# Fitting a minibinder to a glutaredoxin-related protein

The target, a glutaredoxin-related protein from the bacterial candidate phyla: MMRVIIYTTPTCRSCGVAKQFLAERGVGFTEYDISKDQKKMVELVSRTGRASVPIIEIDGDFIVGFDKHRLAKKLGLL

The starting design, a 91-residue minibinder: MNEEELEIFIKLAKKFRKILKKNPVNDDSDFMILYIDNMIKNAKKKKDVDELVKSLRLLAKVVKDSGYPVDGFDEFEKELKRAIKELRKKQ

Computed backbone of the complex, before any changes:
């Protein structure tokens, strides 16, 4: 049972594409808008070393940005 | 609580914001600006200079580690380090 969370902001251009990629492949996910949650922003930047969205968390592992190939591989779709 | 020290670091955060606006790092620039804006807003609300300093240092490290040339960043980093050193002397 895979737990997928996508961290987004309202201005994130590639977040929509990332969500569409997951939805088209039947992957359930929780979207979390971090734009007003500084504590979560600090946590994510600290954990990933990147100040970027989207961040896709899969069973506690983080993929920063939208990379179709990495995401498909991590989700076992390849 | 030292309002004077808090204002020094808020000014530094605003400088960093200006530097990053002039030097878009890629799609990340919007997130970095949002991070700084939330950092300033939270600092004014909580009046917690240590939390503001931690947040500033973290973003500065991300920019430094990114390898992107950011005009004005080296001078900003020196200014931030000096301000932190002065803060620690007063604590």
């Amino acid at each position: 049972m895979m737990r997928v969370i996508i961290y987004t902001t309202p201005t994130c251009r590639s977040c929509g594409v990332a969500k569409q990629f997951l939805a088209e492949r039947g992957v359930g996910f929780t979207e979390y808008d971090i734009s007003k949650d500084q504590k979560k922003m600090v946590e994510l930047v600290s954990r990933t070393g990147r100040a970027s969205v989207p961040i896709i968390e899969i069973d506690g592992d983080f993929i920063v940005g939208f990379d179709k190939h990495r995401l498909a591989k991590k989700l076992g779709l390849l | 609580m030292n309002e004077e020290e808090l204002e020094i670091f808020i000014k530094l955060a605003k400088k960093f914001r200006k530097i990053l606006k002039k030097n878009p790092v890629n799609d990340d620039s919007d997130f970095m600006i949002l991070y700084i804006d939330n950092m300033i807003k939270n600092a004014k609300k909580k009046k917690d200079v240590d939390e503001l300093v931690k947040s500033l240092r973290l973003l500065a490290k991300v920019v430094k580690d990114s390898g992107y040339p950011v005009d004005g960043f080296d001078e900003f980093e020196k200014e931030l380090k000096r301000a932190i050193k002065e803060l620690r002397k007063k604590q």

The site combines a helical face of the target, carrying Gln38, Met41, Val42, Val45 and Ser46, with stretches around Thr9–Arg13, Ile34–Asp37 and Gly49–Val53 that are mostly loop. The binder meets it with its second and third helices. All structures and outcomes here are computed predictions, not measurements.

## The middle of the interface

The first step is F31N with Y35L. The binder's Phe31 rests against target Ile34, Met41, Val45 and Ala51–Val53, while Tyr35 covers target Met41, Val42 and Val45. Predicted binding is stronger, and this becomes the running best. Asn31 hydrogen-bonds to the target's Thr9 and Ala51 backbone, and Leu35 settles against target Ile34, Ser35 and Met41. Shedding two aromatic rings may let the helix sit closer to the loops, though neither substitution can be credited alone.

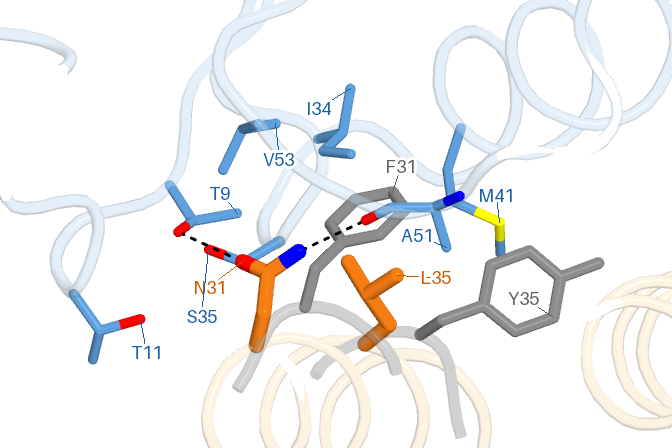
F31N and Y35L near target Thr9, Ile34, Met41 and Ala51, with old side chains gray, new ones orange and target residues blue. Throughout, dashed lines are the polar contacts of just the one model drawn; the description keeps to bonds found in a majority of the models.

Next come L58D and L59Q in the third helix. Leu58 lies on target Val42 and Val45, and Leu59 only grazes Met41, Val45 and Ala51. The design comes out far behind in the prediction, with no reliable placement on the target. A carboxylate is a poor partner for valines, and losing two leucines may also undermine the binder's own core.

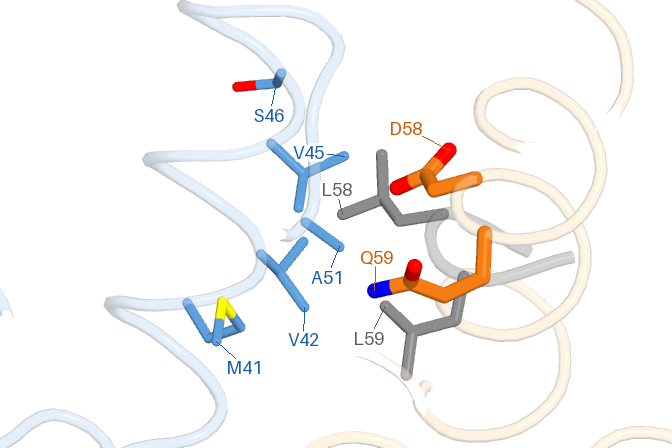
L58D and L59Q with target Met41, Val42, Val45 and Ala51.

D28Q and L34I follow, replacing residues that touch target Ser52 and Thr11, respectively. The modelled interface deteriorates sharply. Both contacts survive, and Gln28 adds a hydrogen bond to the target's Ala51 backbone, but binder residues 31, 35 and 38 each lose a contact. Isoleucine, which branches close to the backbone, may disturb how the helix sits.

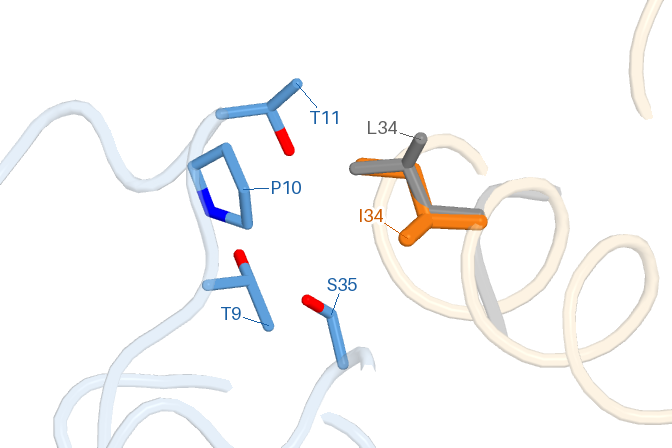
L34I beside target Thr9, Pro10, Thr11 and Ser35.

The next step pairs L35I with V62A. Leu35 touches target Ile34, Ser35 and Met41, and Val62 touches Ala51. This design comes out ahead in the prediction and is carried forward. Ile35 keeps the same partners, while Ala62 merely brushes target Val45 and Gly49. Along the helix, Asp28 hydrogen-bonds to target Ser52, Asn31 bonds to the Cys12 backbone, and Leu34 reaches Pro10. A different shape at 35, less bulk at 62, or both may allow a closer fit.

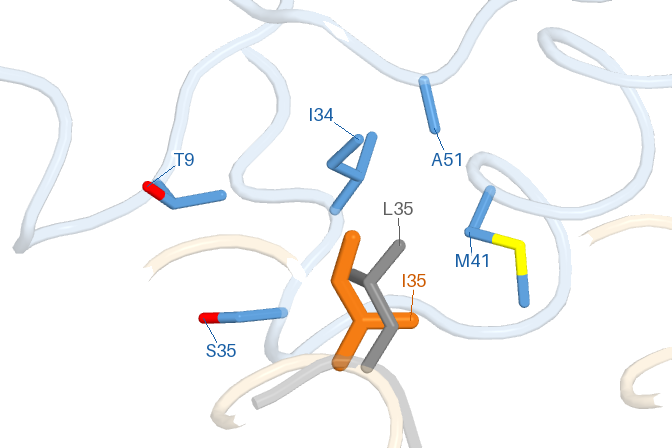
L35I among target Thr9, Ile34, Ser35 and Met41.

## The rim of the site

Now L34Y is combined with E51D. Leu34 sits against target Pro10, Thr11 and Ser35, and Glu51 against Gln38. Predicted binding is much weaker, so the running best stands. Tyr34 keeps those neighbors, but the shorter Asp51 hardly reaches Gln38. The binder's Met39 also leaves target Gln38 and Met41, and Asn38 loses its bond to the Lys36 backbone. The ring's bulk or the acid's lost reach could be loosening this end.

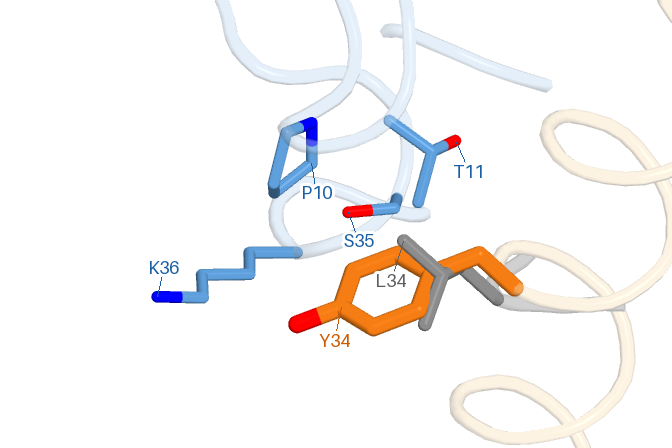
L34Y with target Pro10, Thr11, Ser35 and Lys36.

Then come D28E and M32L. Asp28 hydrogen-bonds to target Ser52, and Met32 makes only glancing contact with Ala51. The modelled interface improves, giving a new running best. Glu28 still touches Ser52 but without the hydrogen bond, and Leu32 is as peripheral as methionine was. The binder's Asp27 gains a bond to the backbone of target Arg13. That may help, as may glutamate's greater helix propensity, but the contacts offer only a partial explanation.

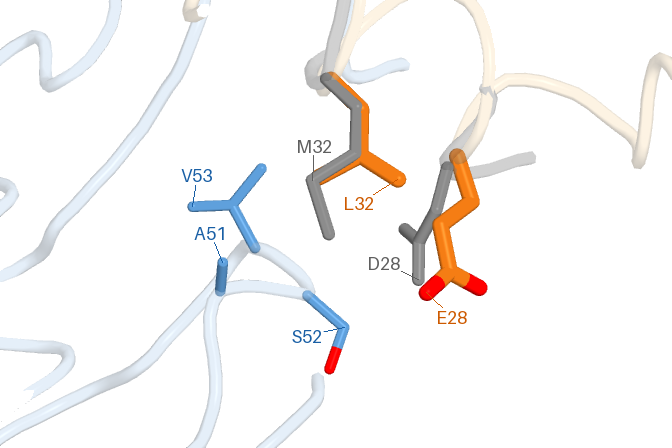
D28E and M32L near target Ala51, Ser52 and Val53.

## The Thr9 loop and the helical face

The following step makes N31F and L58V. Asn31 now hydrogen-bonds to target Thr9, Thr11 and the Cys12 backbone, while Leu58 touches Val42. The result falls behind in the prediction. The binder shifts, with Phe31 reaching target Ile34, Met41 and Ala51–Val53, and Val58 touching Val42, Val45 and Ser46. Salt bridges form from Asp27 to target Arg13 and from Glu28 to Arg50, but they apparently cannot make up for Asn31's hydrogen bonds and the lost packing at binder positions 34 and 35.

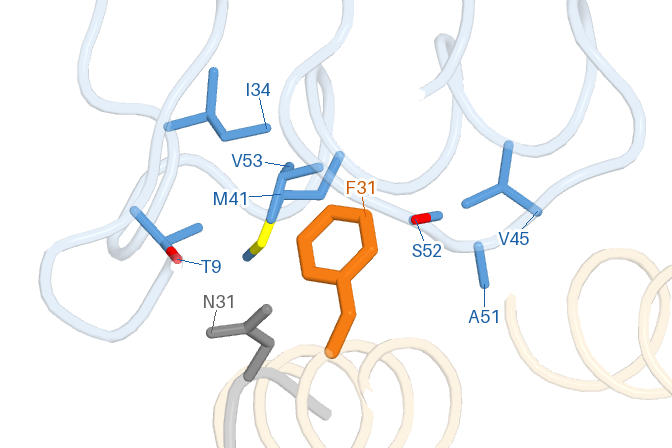
N31F amid target Thr9, Ile34, Met41 and Val53.

L58V is next tried with L32Q, changing the leucine on target Val42 and the one skimming Ala51. Predicted binding is weaker. Val58 touches both Val42 and Val45, and Gln32 stays marginal, but Asn31 loses its packing against target Cys12 and Asn38 lets go of Lys36. Small changes here seem to unsettle the loop contacts.

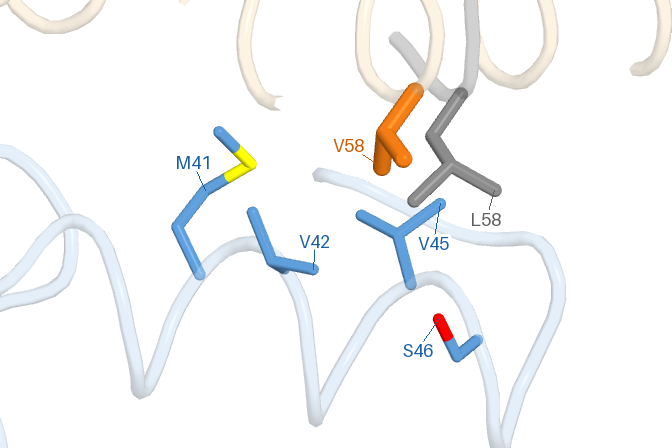
L58V facing target Met41, Val42, Val45 and Ser46.

Another step joins L32Q to D50K. Leu32 scarcely meets target Ala51, and Asp50 has no lasting target contact. Here the modelled interface deteriorates. Neither replacement finds a new partner, and the binder's Met39 slips off target Gln38 and Met41. With Gln32 shared by two setbacks, a hydrophobic residue there may support the binder itself, but direct contacts do not explain the result.

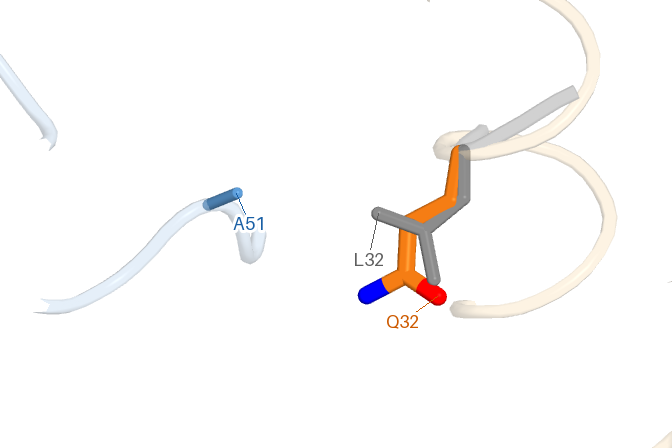
L32Q next to target Ala51.

V25E arrives with N31F. Val25, in a binder loop, has no steady partner on the target, whereas Asn31 is bonded to the Thr9 loop. Predicted binding is far weaker. The binder moves, Phe31 again spreads toward target Met41, and Glu25, Asp27 and Asp30 all form salt bridges with target Arg13. Leu34 and Ile35 meanwhile lose loop contacts. Exposed charge pairs, which compete with water, look like a poor exchange for that close fit.

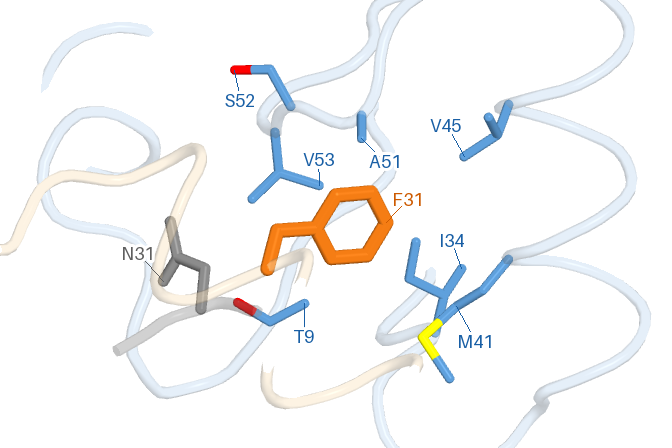
N31F with target Thr9, Met41, Ala51 and Val53.

The next pair is N31Q and E51D, altering the amide bonded to target Thr9, Thr11 and Cys12 and the acid resting on Gln38. It comes out behind in the prediction. Gln31 touches Thr9 and bonds to the target's Val53 backbone, but all of asparagine's hydrogen bonds are gone, and Asp51 again falls short. An extra methylene probably carries the amide past its partners, although Asp51 may share the blame.

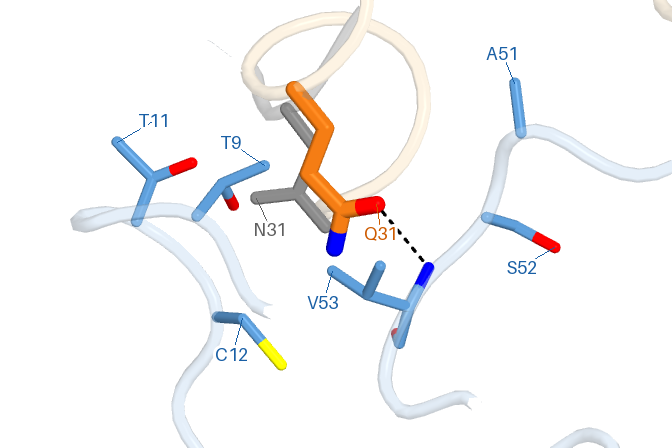
N31Q between target Thr9, Thr11, Cys12 and Val53.

L32V and L58T then replace the leucines near target Ala51 and on Val42. The modelled interface deteriorates badly. Val32 remains peripheral and Thr58 touches Val42 and Val45, yet the binder loses its backbone bonds to target Arg13 and Lys36 and its packing on Cys12. Both new residues are β-branched and favor helices less than leucine does, and threonine brings a hydroxyl to a greasy patch, so either could contribute.

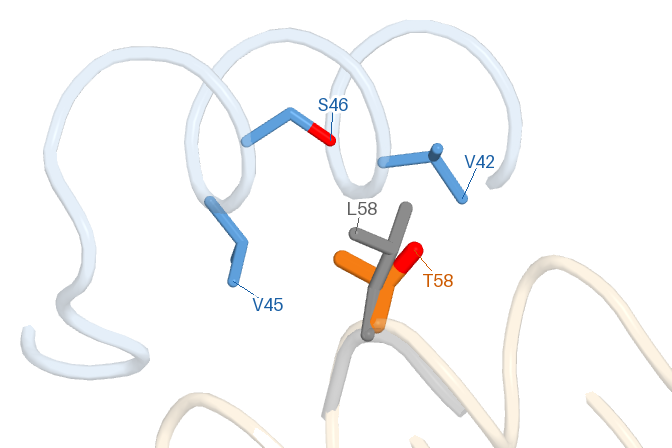
L58T opposite target Val42, Val45 and Ser46.

## Around the target's Ile34–Lys36 loop

This step combines N31F with I35L. Asn31 holds the Thr9 loop, and Ile35 nestles among target Thr9, Ile34, Ser35 and Met41. In the prediction it lands far behind. The binder shifts again as Phe31 takes up its broad hydrophobic patch, leaving Leu35 with only target Gln38 and Met41. Asn38 loses its packing on Ser35 and its bond to Lys36. Every return of Phe31 has come with a displaced binder, suggesting that the ring is incompatible with the seating asparagine allows.

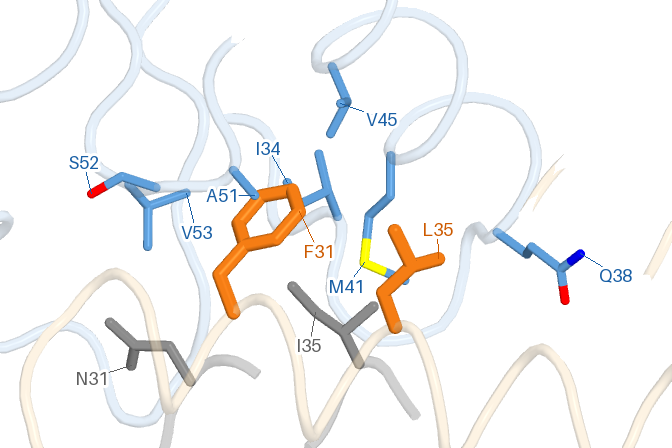
N31F and I35L with target Ile34, Gln38, Met41 and Val53.

D27Q and N38H come next. Asp27 hydrogen-bonds to the backbone of target Arg13, and Asn38 to the backbone of Ser35 and Lys36. Predicted binding is much weaker, and no trustworthy bound arrangement emerges. Histidine may be unable to reproduce the compact amide's geometry, while glutamine changes both length and charge at 27.

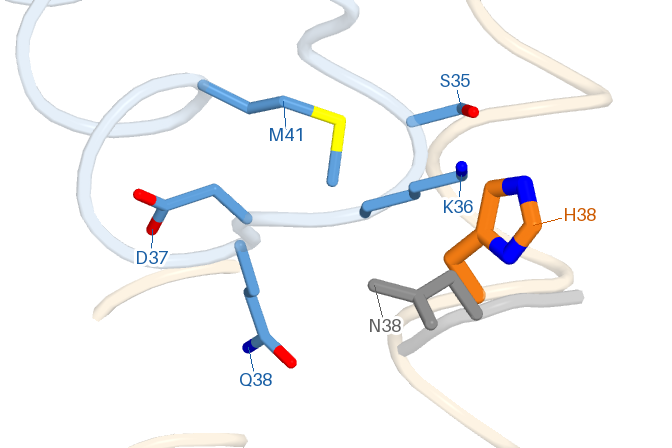
N38H alongside target Ser35, Lys36 and Gln38.

D27W and N38Y put large aromatics in place of those same backbone-binding residues. The design finishes far behind in the prediction, again without a dependable docking. Backbone groups need precisely placed partners, which bulky rings are unlikely to supply, though the two positions' contributions cannot be separated.

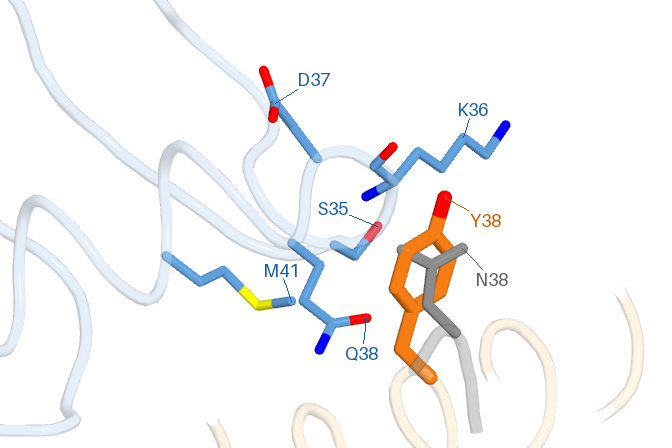
N38Y by target Ser35, Lys36, Asp37 and Gln38.

L32M and I35L restore two earlier residues, replacing the leucine at the edge of target Ala51 and the isoleucine on Thr9, Ile34, Ser35 and Met41. Predicted binding is weaker. Met32 remains marginal, Leu35 misses Thr9, and Asn38 loses its bond to the target's Lys36 backbone, although Asp27 gains a salt bridge to Arg13. Isoleucine's shape plausibly fills this hollow better.

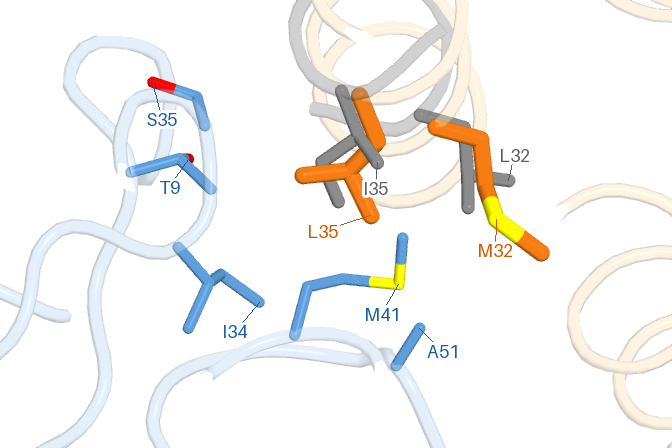
I35L and L32M with target Thr9, Ile34, Met41 and Ala51.

## What the target wants

The best design carries D28E, F31N, M32L, Y35I and V62A. It comes out far ahead of the start in the prediction, with a confidently modelled interface.

Its sequence: MNEEELEIFIKLAKKFRKILKKNPVNDESDNLILIIDNMIKNAKKKKDVDELVKSLRLLAKAVKDSGYPVDGFDEFEKELKRAIKELRKKQ

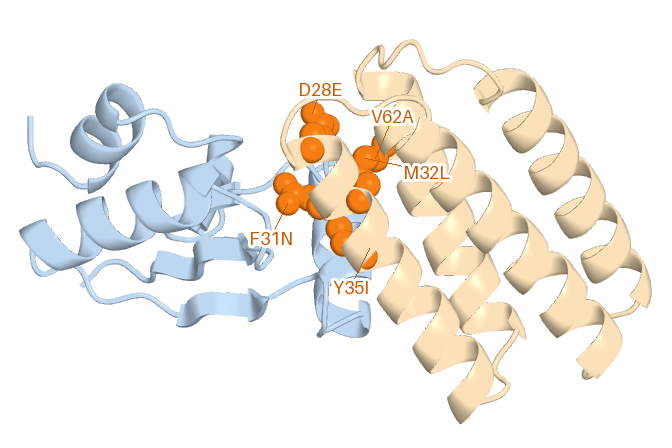
The whole final complex, with the target pale blue, the binder pale orange and side chains that differ from the start as orange spheres.

The predictions favor a second helix fitted closely to the target's loops. Binder position 31 wants asparagine, bonded to target Thr9, Thr11 and the Cys12 backbone. Position 35 wants a compact hydrophobic residue, preferably isoleucine, against target Ile34 and Met41, with Leu34 beside it on Pro10. Small polar residues, Asp27 and Asn38, suit the target's exposed backbone at Arg13 and Ser35–Lys36.

On the helical face, the favored design keeps Leu58 on target Val42, Met39 on Met41, and Asn42, Glu51 and Ser55 around Gln38. It has leucine at 32 and alanine at 62, though neither contributes much direct contact.

The predictions disfavor rings at 27, 31, 34 and 38, a longer amide at 31, polar or shorter residues at 32 and 58, and salt bridges to Arg13 gained at the expense of loop contacts. Because every step changed two residues, these preferences are inferences, best supported where a pattern recurs, as it does at position 31.